The surface to be covered on this DUF1844 domain-containing protein is a largely nonpolar helical face, bordered by proline-bearing loops. The binder is a 78-residue minibinder that meets it mainly through its first helix.

Target: MEEEKKNFVPPEPDFTFFVTTLSLQASIALGQIANPATSKTEIDLVQAKFLIDTLGMLQDKTKGNLNDGEYKLLENLLYDLRSIYLSKEKGEKK

Starting binder: SREELEAQLRFLQSQAVQNALYIFLYKIKRKMAKEDTKLSPEEAAKKVKYYSELIDYYEAEQRDLRRQIAEVEAALAQ

This is the structural model for those sequences.
Amino acid sequence: MEEEKKNFVPPEPDFTFFVTTLSLQASIALGQIANPATSKTEIDLVQAKFLIDTLGMLQDKTKGNLNDGEYKLLENLLYDLRSIYLSKEKGEKK
Amino acid sequence: SREELEAQLRFLQSQAVQNALYIFLYKIKRKMAKEDTKLSPEEAAKKVKYYSELIDYYEAEQRDLRRQIAEVEAALAQ
Repeated sequence: MEEEKKNFVPPEPDFTFFVTTLSLQASIALGQIANPATSKTEIDLVQAKFLIDTLGMLQDKTKGNLNDGEYKLLENLLYDLRSIYLSKEKGEKK
Repeated sequence: SREELEAQLRFLQSQAVQNALYIFLYKIKRKMAKEDTKLSPEEAAKKVKYYSELIDYYEAEQRDLRRQIAEVEAALAQ
């Protein structure tokens, strides 16, 4: 069978794609994912907090307008990212 | 030239960032398809297969991009 679906078309821009871009950037800033450009793991808690707060702002602005999948995704991303942020903040002090 | 290698490095790095995003996105979409109670089993399986094929494609591209980045970095070091 031929190899179909060589992706010659970018992903559709939807809410999931948008919050994914922010979540990936936050995960990189938290040191959870190596920077894909440099292959280096870096921590920038100021940048991480900004991105997490941005996702929180989006949750507030979109309240009542998300489908179930979108709502659960955003809720889970915020919970996970906030938990990691707090862990990194405390570990840095201790 | 050195300028050409540096421009190629920036381009490859940009592609690596884009591929990482697509891999991350399609893993999320695959998980959502597995958990979507509004999809029939046949619809869910089709989406999971589609996203899995995209993930495999971009992961292979990412491995190739990393190899190319390493080659350009080695050339710049000389």

Every complex here is modeled, and every outcome is a prediction rather than a measurement. Each mutant is made from the incumbent, the best design so far, and its swaps are kept only if it does better.

The first mutant, Leu21Ile with Phe24Tyr and Leu54Ile, is predicted to be affinity-reducing. In the incumbent, binder Leu21 and Phe24 both rest on target Thr20 and Leu24. The swaps bring a branch near the backbone and a hydroxyl to this patch, but the mutant cannot be placed reliably, so the cause is uncertain.

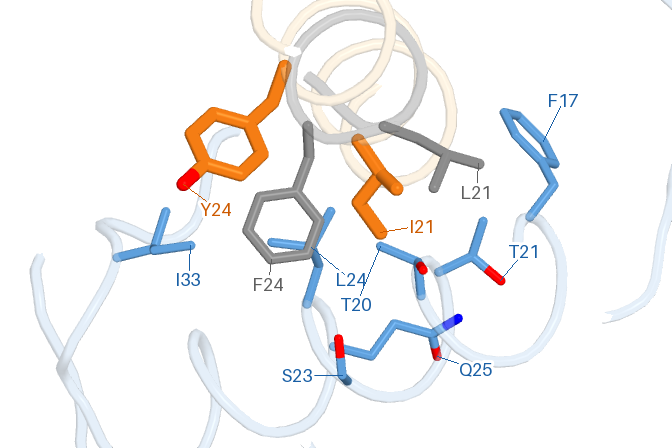
Leu21Ile and Phe24Tyr beside target Phe17, Thr20 and Leu24, with old side chains gray, new ones orange and target residues blue. Dashes in these pictures mark polar contacts in a single prediction; the text counts only contacts that most of the models share.

If the binder takes on Ala16Met, Phe24Met and Leu54Arg, its predicted engagement is severely impaired. Binder Ala16 only grazes target Pro36, whereas the ring of binder Phe24 spans target Thr20, Ser23, Leu24 and Ile33. Flexible methionine may cover that surface poorly, though no dependable model shows this.

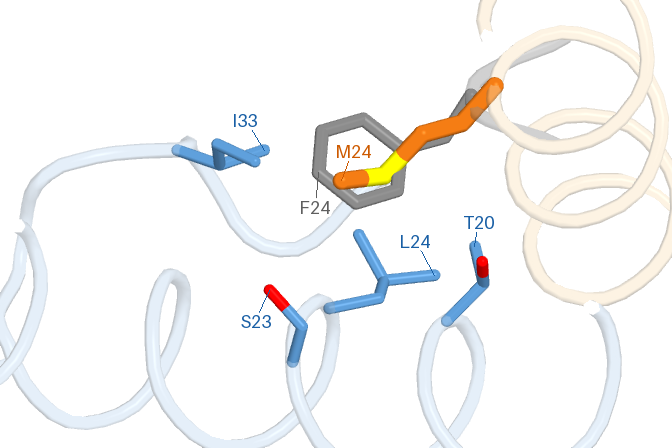
Phe24Met beside target Thr20, Ser23, Leu24 and Ile33.

The modeled grip of the Ala20Ile, Phe24Trp and Tyr26Met mutant loosens greatly. Binder Ala20 and Tyr26 originally meet target Pro36 and Pro11, respectively. Added bulk at binder positions 20 and 24 could crowd the interface, but the mutant's placement is unresolved.

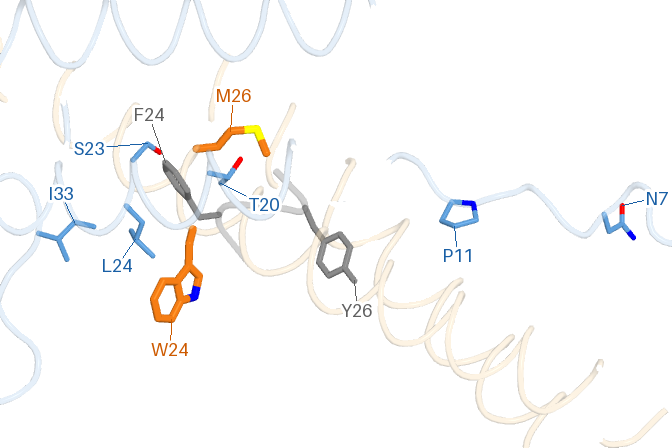
Phe24Trp and Tyr26Met with target Pro11, Thr20, Leu24 and Ile33.

Gln18Arg, Phe24Leu and Leu25Tyr are predicted to be strongly affinity-enhancing, and this mutant becomes the incumbent. Binder Tyr25 keeps leucine's contacts with target Pro11, Thr16 and Phe17, gives up Thr20 and adds a hydrogen bond to Asp14. A ring with a polar tip seems suited to this nonpolar patch with an acidic rim. The smaller binder Leu24 retains target Thr20 and Leu24, while binder Arg18 has no lasting contact. Elsewhere, binder Glu35 gains a salt bridge to target Lys72. No swap can be credited alone.

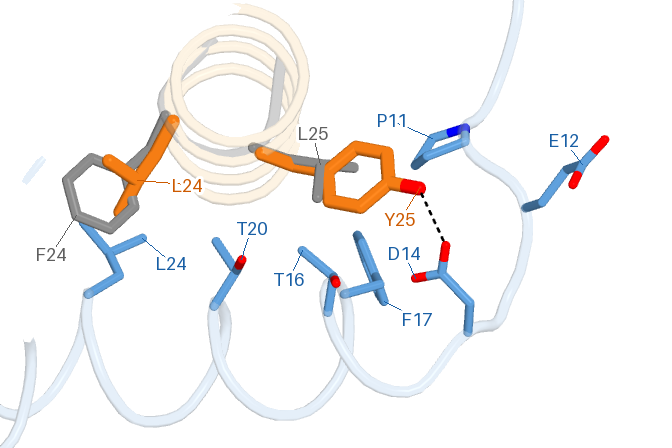
Leu25Tyr and Phe24Leu with target Pro11, Asp14, Phe17 and Thr20.

With Leu24His, Gln62Asn and Arg66Glu, engagement is expected to suffer badly. Binder His24 adds a hydrogen bond to target Ser23, and binder Glu66 preserves one to target Ser39, but binder Tyr25 and Lys29 both lose their bonds to target Asp14. The new bond may not repay those losses and the cost of burying a polar ring.

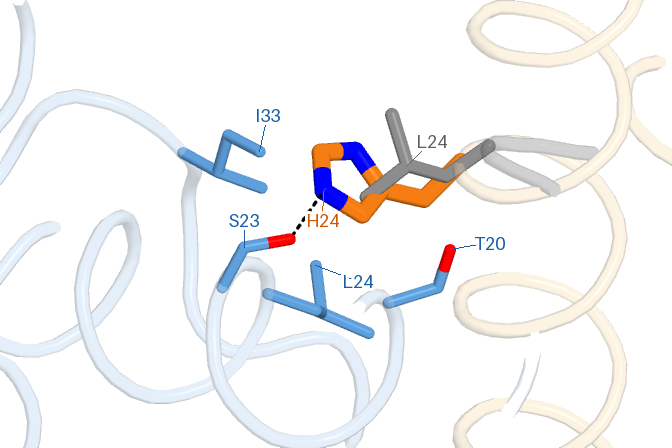
Leu24His beside target Thr20, Ser23 and Leu24.

The computed grip of the Leu21Arg, Glu35Asp and Glu61Asp mutant loosens. Arginine at binder position 21 gives up target Phe17 and Thr20, plausibly because a charged chain fits poorly on nonpolar ground. The shorter binder Asp35 also loses the bridge to target Lys72.

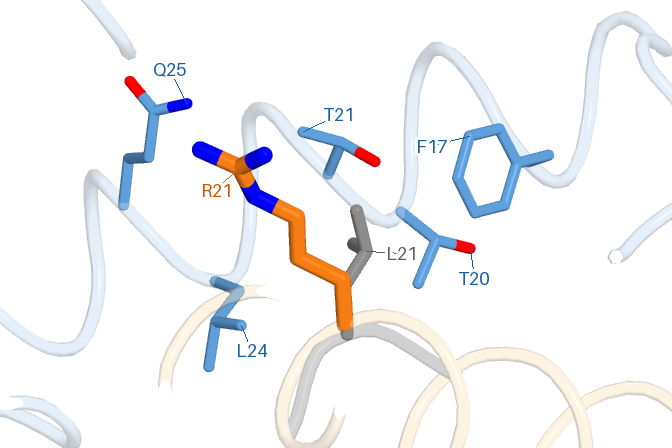
Leu21Arg beside target Phe17, Thr20, Thr21 and Leu24.

The prediction for Ala20Tyr, Ile28Ser and Tyr57Glu is a large loss of affinity. Binder Tyr20 reaches further, to target Leu24 and Ile33, but binder Ser28 scarcely meets target Thr20 and Leu73, which isoleucine covered. On the binder's second helix, Glu57 forfeits tyrosine's packing along target Lys6, Asn7 and Phe8 and its bond to the Lys6 backbone. The lost packing probably outweighs the gain.

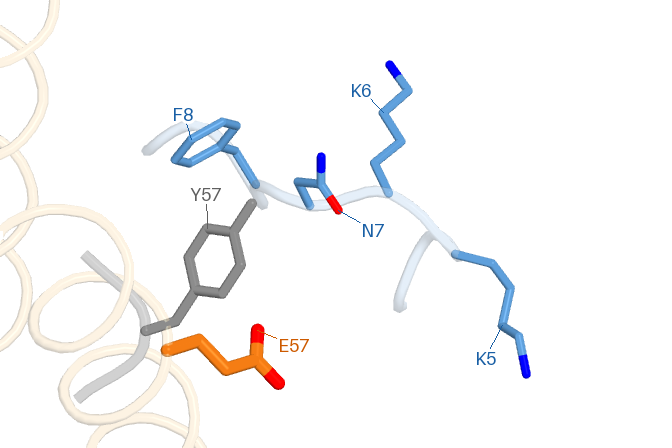
Tyr57Glu beside target Lys6, Asn7 and Phe8.

If the binder adopts Val17Thr, Leu24Pro and Arg66Lys, its modeled engagement is greatly impaired. In the incumbent, these positions touch target Ala37, the helical face and Ser39, respectively. No credible complex emerges, but proline lacks a backbone amide hydrogen and may distort the binder's first helix.

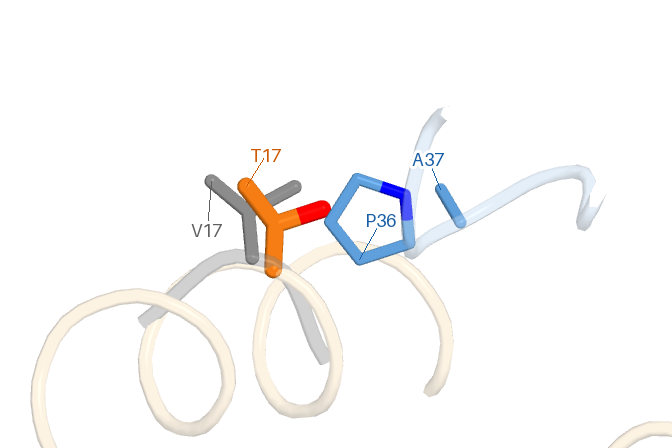
Val17Thr beside target Pro36 and Ala37.

With Leu24Ile, Glu35Arg and Leu54Tyr, the predicted grip loosens sharply. Binder Ile24 keeps leucine's partners, and binder Tyr54 newly reaches target Phe8 and the Val9 backbone. However, charge reversal removes the bridge to target Lys72, and binder Tyr25 no longer lies against target Asp14. These losses or isoleucine's shape could be responsible.

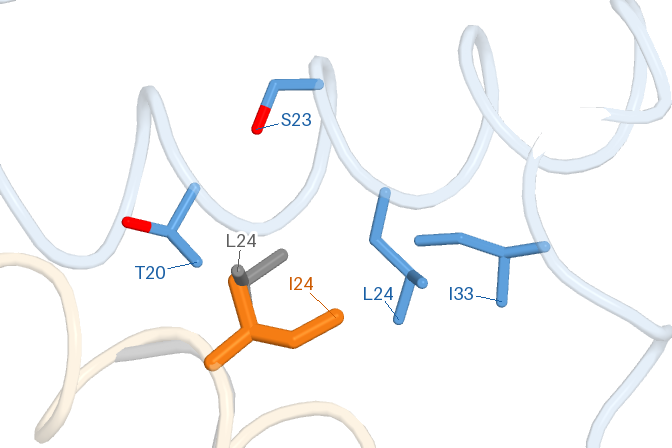
Leu24Ile beside target Thr20, Ser23 and Leu24.

Asn19Ala, Tyr57Lys and Glu61Ile are predicted to be affinity-enhancing, and all are carried into a new incumbent. Binder positions 19 and 61 previously had no stable partner; now Ala19 meets target Phe8, and Ile61 meets target Asn7 and Phe8. Binder Gln15 joins them on that ring, while binder Lys57 trades tyrosine's contacts for a hydrogen bond to the backbone of target Asn7. Enclosing the ring apparently offsets lost links from binder Tyr26, Glu35 and Arg66 to target Pro11, Lys72 and Ser39, respectively.

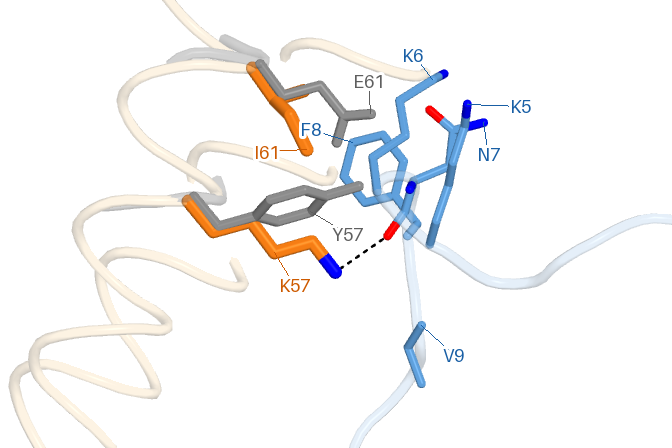
Tyr57Lys and Glu61Ile with target Lys6, Asn7 and Phe8.

On taking Ala19Gly, Tyr26Phe and Ile28Leu, the binder is expected to engage far more weakly. Binder Phe26 settles against target Pro11 and binder Leu28 keeps isoleucine's partners, but Gly19 nearly loses target Phe8. Removing alanine's methyl group may cost both packing and helix stability.

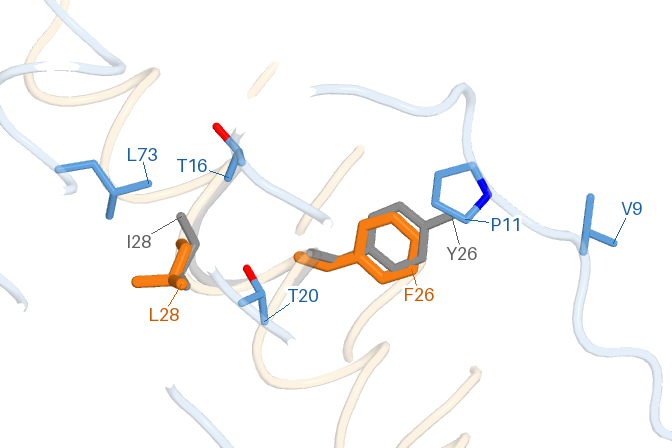
Ile28Leu and Tyr26Phe with target Pro11, Thr20 and Leu73.

The modeled grip of the Gln13Leu, Leu21Ile and Ile61Val mutant slackens greatly. Binder Leu13 still meets target Ala37, but binder Ile21 loses target Thr20, Val61 loses target Asn7, and the unchanged Val17 leaves target Ala37. Even conservative swaps seem able to undo a close fit.

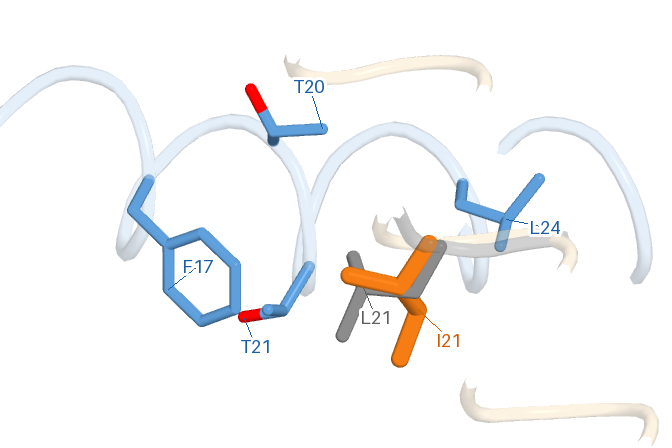
Leu21Ile beside target Phe17, Thr20, Thr21 and Leu24.

Leu21Ile, Leu24His and Tyr25Leu are computed to be strongly affinity-reducing. Binder Ile21 loses target Thr20 and Thr21, while binder Leu25 picks up target Thr20 but surrenders the hydrogen bond to Asp14. Binder His24 again bonds to target Ser23, apparently without making up the difference.

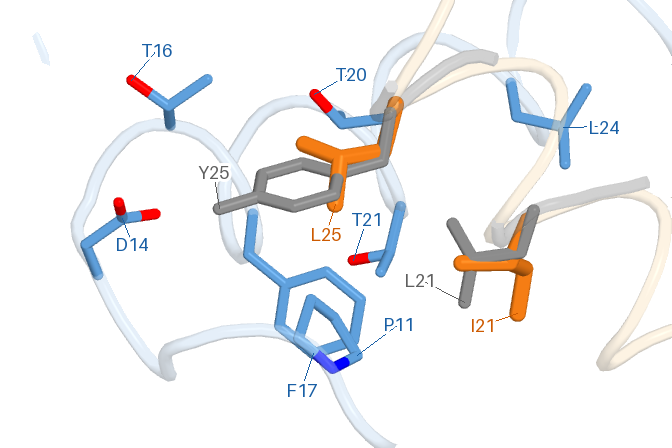
Tyr25Leu and Leu21Ile with target Asp14, Phe17, Thr20 and Thr21.

If the binder takes on Ala19Thr, Tyr50Phe and Ile55Val, its predicted engagement is impaired. Binder Thr19 meets target Phe8 as alanine does, and the other two positions have no persistent target partner before or after. The contacts do not explain this decline.

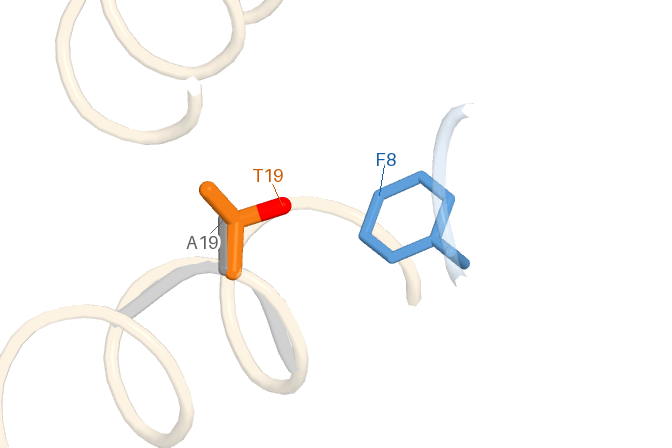
Ala19Thr beside target Phe8.

With Ala20Leu, Ile28His and Tyr58Phe, the computed grip becomes much looser. Binder position 20 shifts from target Pro36 to Leu24 and Ile33, and binder His28 sets a polar ring against target Thr20 and Leu73. Binder Phe58 keeps target Phe8 but, lacking a hydroxyl, cannot bond to the Val9 backbone. Each change may contribute.

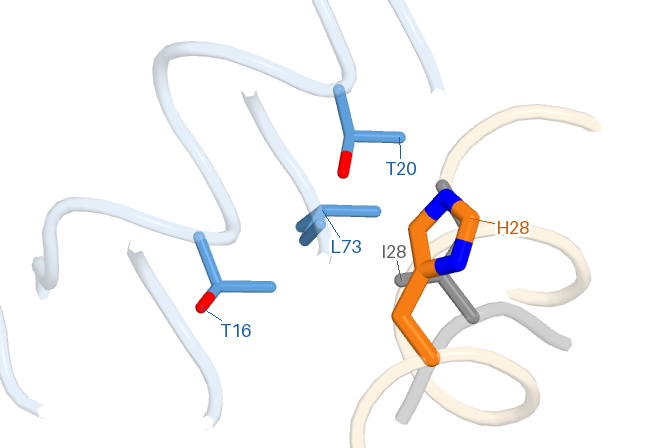
Ile28His beside target Thr16, Thr20 and Leu73.

The prediction for Gln13Tyr, Tyr25Met and Tyr58Leu is a steep fall in affinity. The mutant adds bulk near target Ala37 and removes the tyrosines that bond to target Asp14 and the Val9 backbone. Their removal is a plausible cause, although the new complex is too uncertain to confirm it.

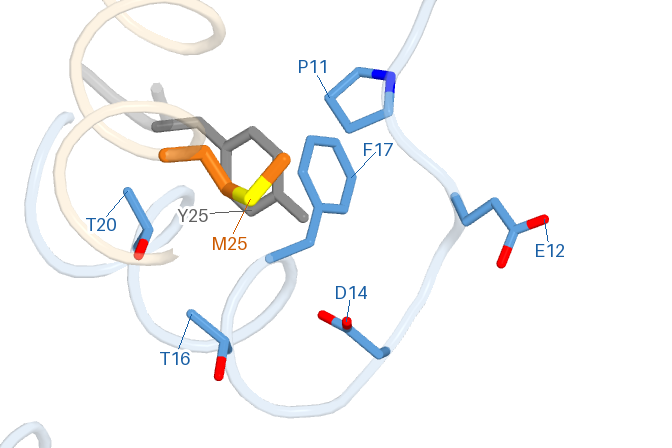
Tyr25Met beside target Pro11, Asp14, Thr16 and Phe17.

The best design overall carries Gln18Arg, Asn19Ala, Phe24Leu, Leu25Tyr, Tyr57Lys and Glu61Ile. It is predicted to bind far better than the starting binder, and its interface is modeled with confidence.

Final binder: SREELEAQLRFLQSQAVRAALYILYYKIKRKMAKEDTKLSPEEAAKKVKYYSELIDKYEAIQRDLRRQIAEVEAALAQ

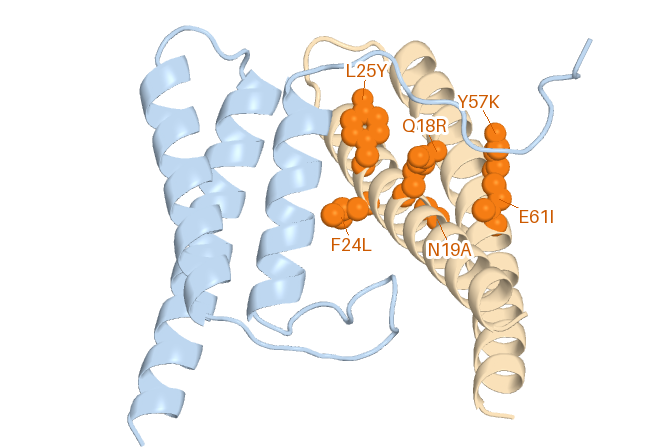
The final complex, with the target pale blue, the binder pale orange and side chains that differ from the start as orange spheres.

Because the swaps come in groups, preferences at single positions remain inferences. Against the target's helical face, the predictions favor aliphatic side chains of particular shapes: leucine at binder positions 21 and 24, and isoleucine at 28. They favor binder Tyr25 and Lys29 as partners for target Asp14, and a small alanine at binder position 20 beside target Pro36. Around target Phe8, they favor an enclosure that includes binder Ala19, Tyr22, Tyr58 and Ile61, with binder Lys57 and Tyr58 hydrogen bonding to the loop's backbone.

The predictions disfavor isoleucine or arginine at binder position 21, aromatic rings at 24, polar side chains at 28, bulk at 20, and glycine or proline within the first helix. They also weigh against replacing binder Tyr25 or Tyr58, each of which offers this target both a ring for packing and a hydrogen bond.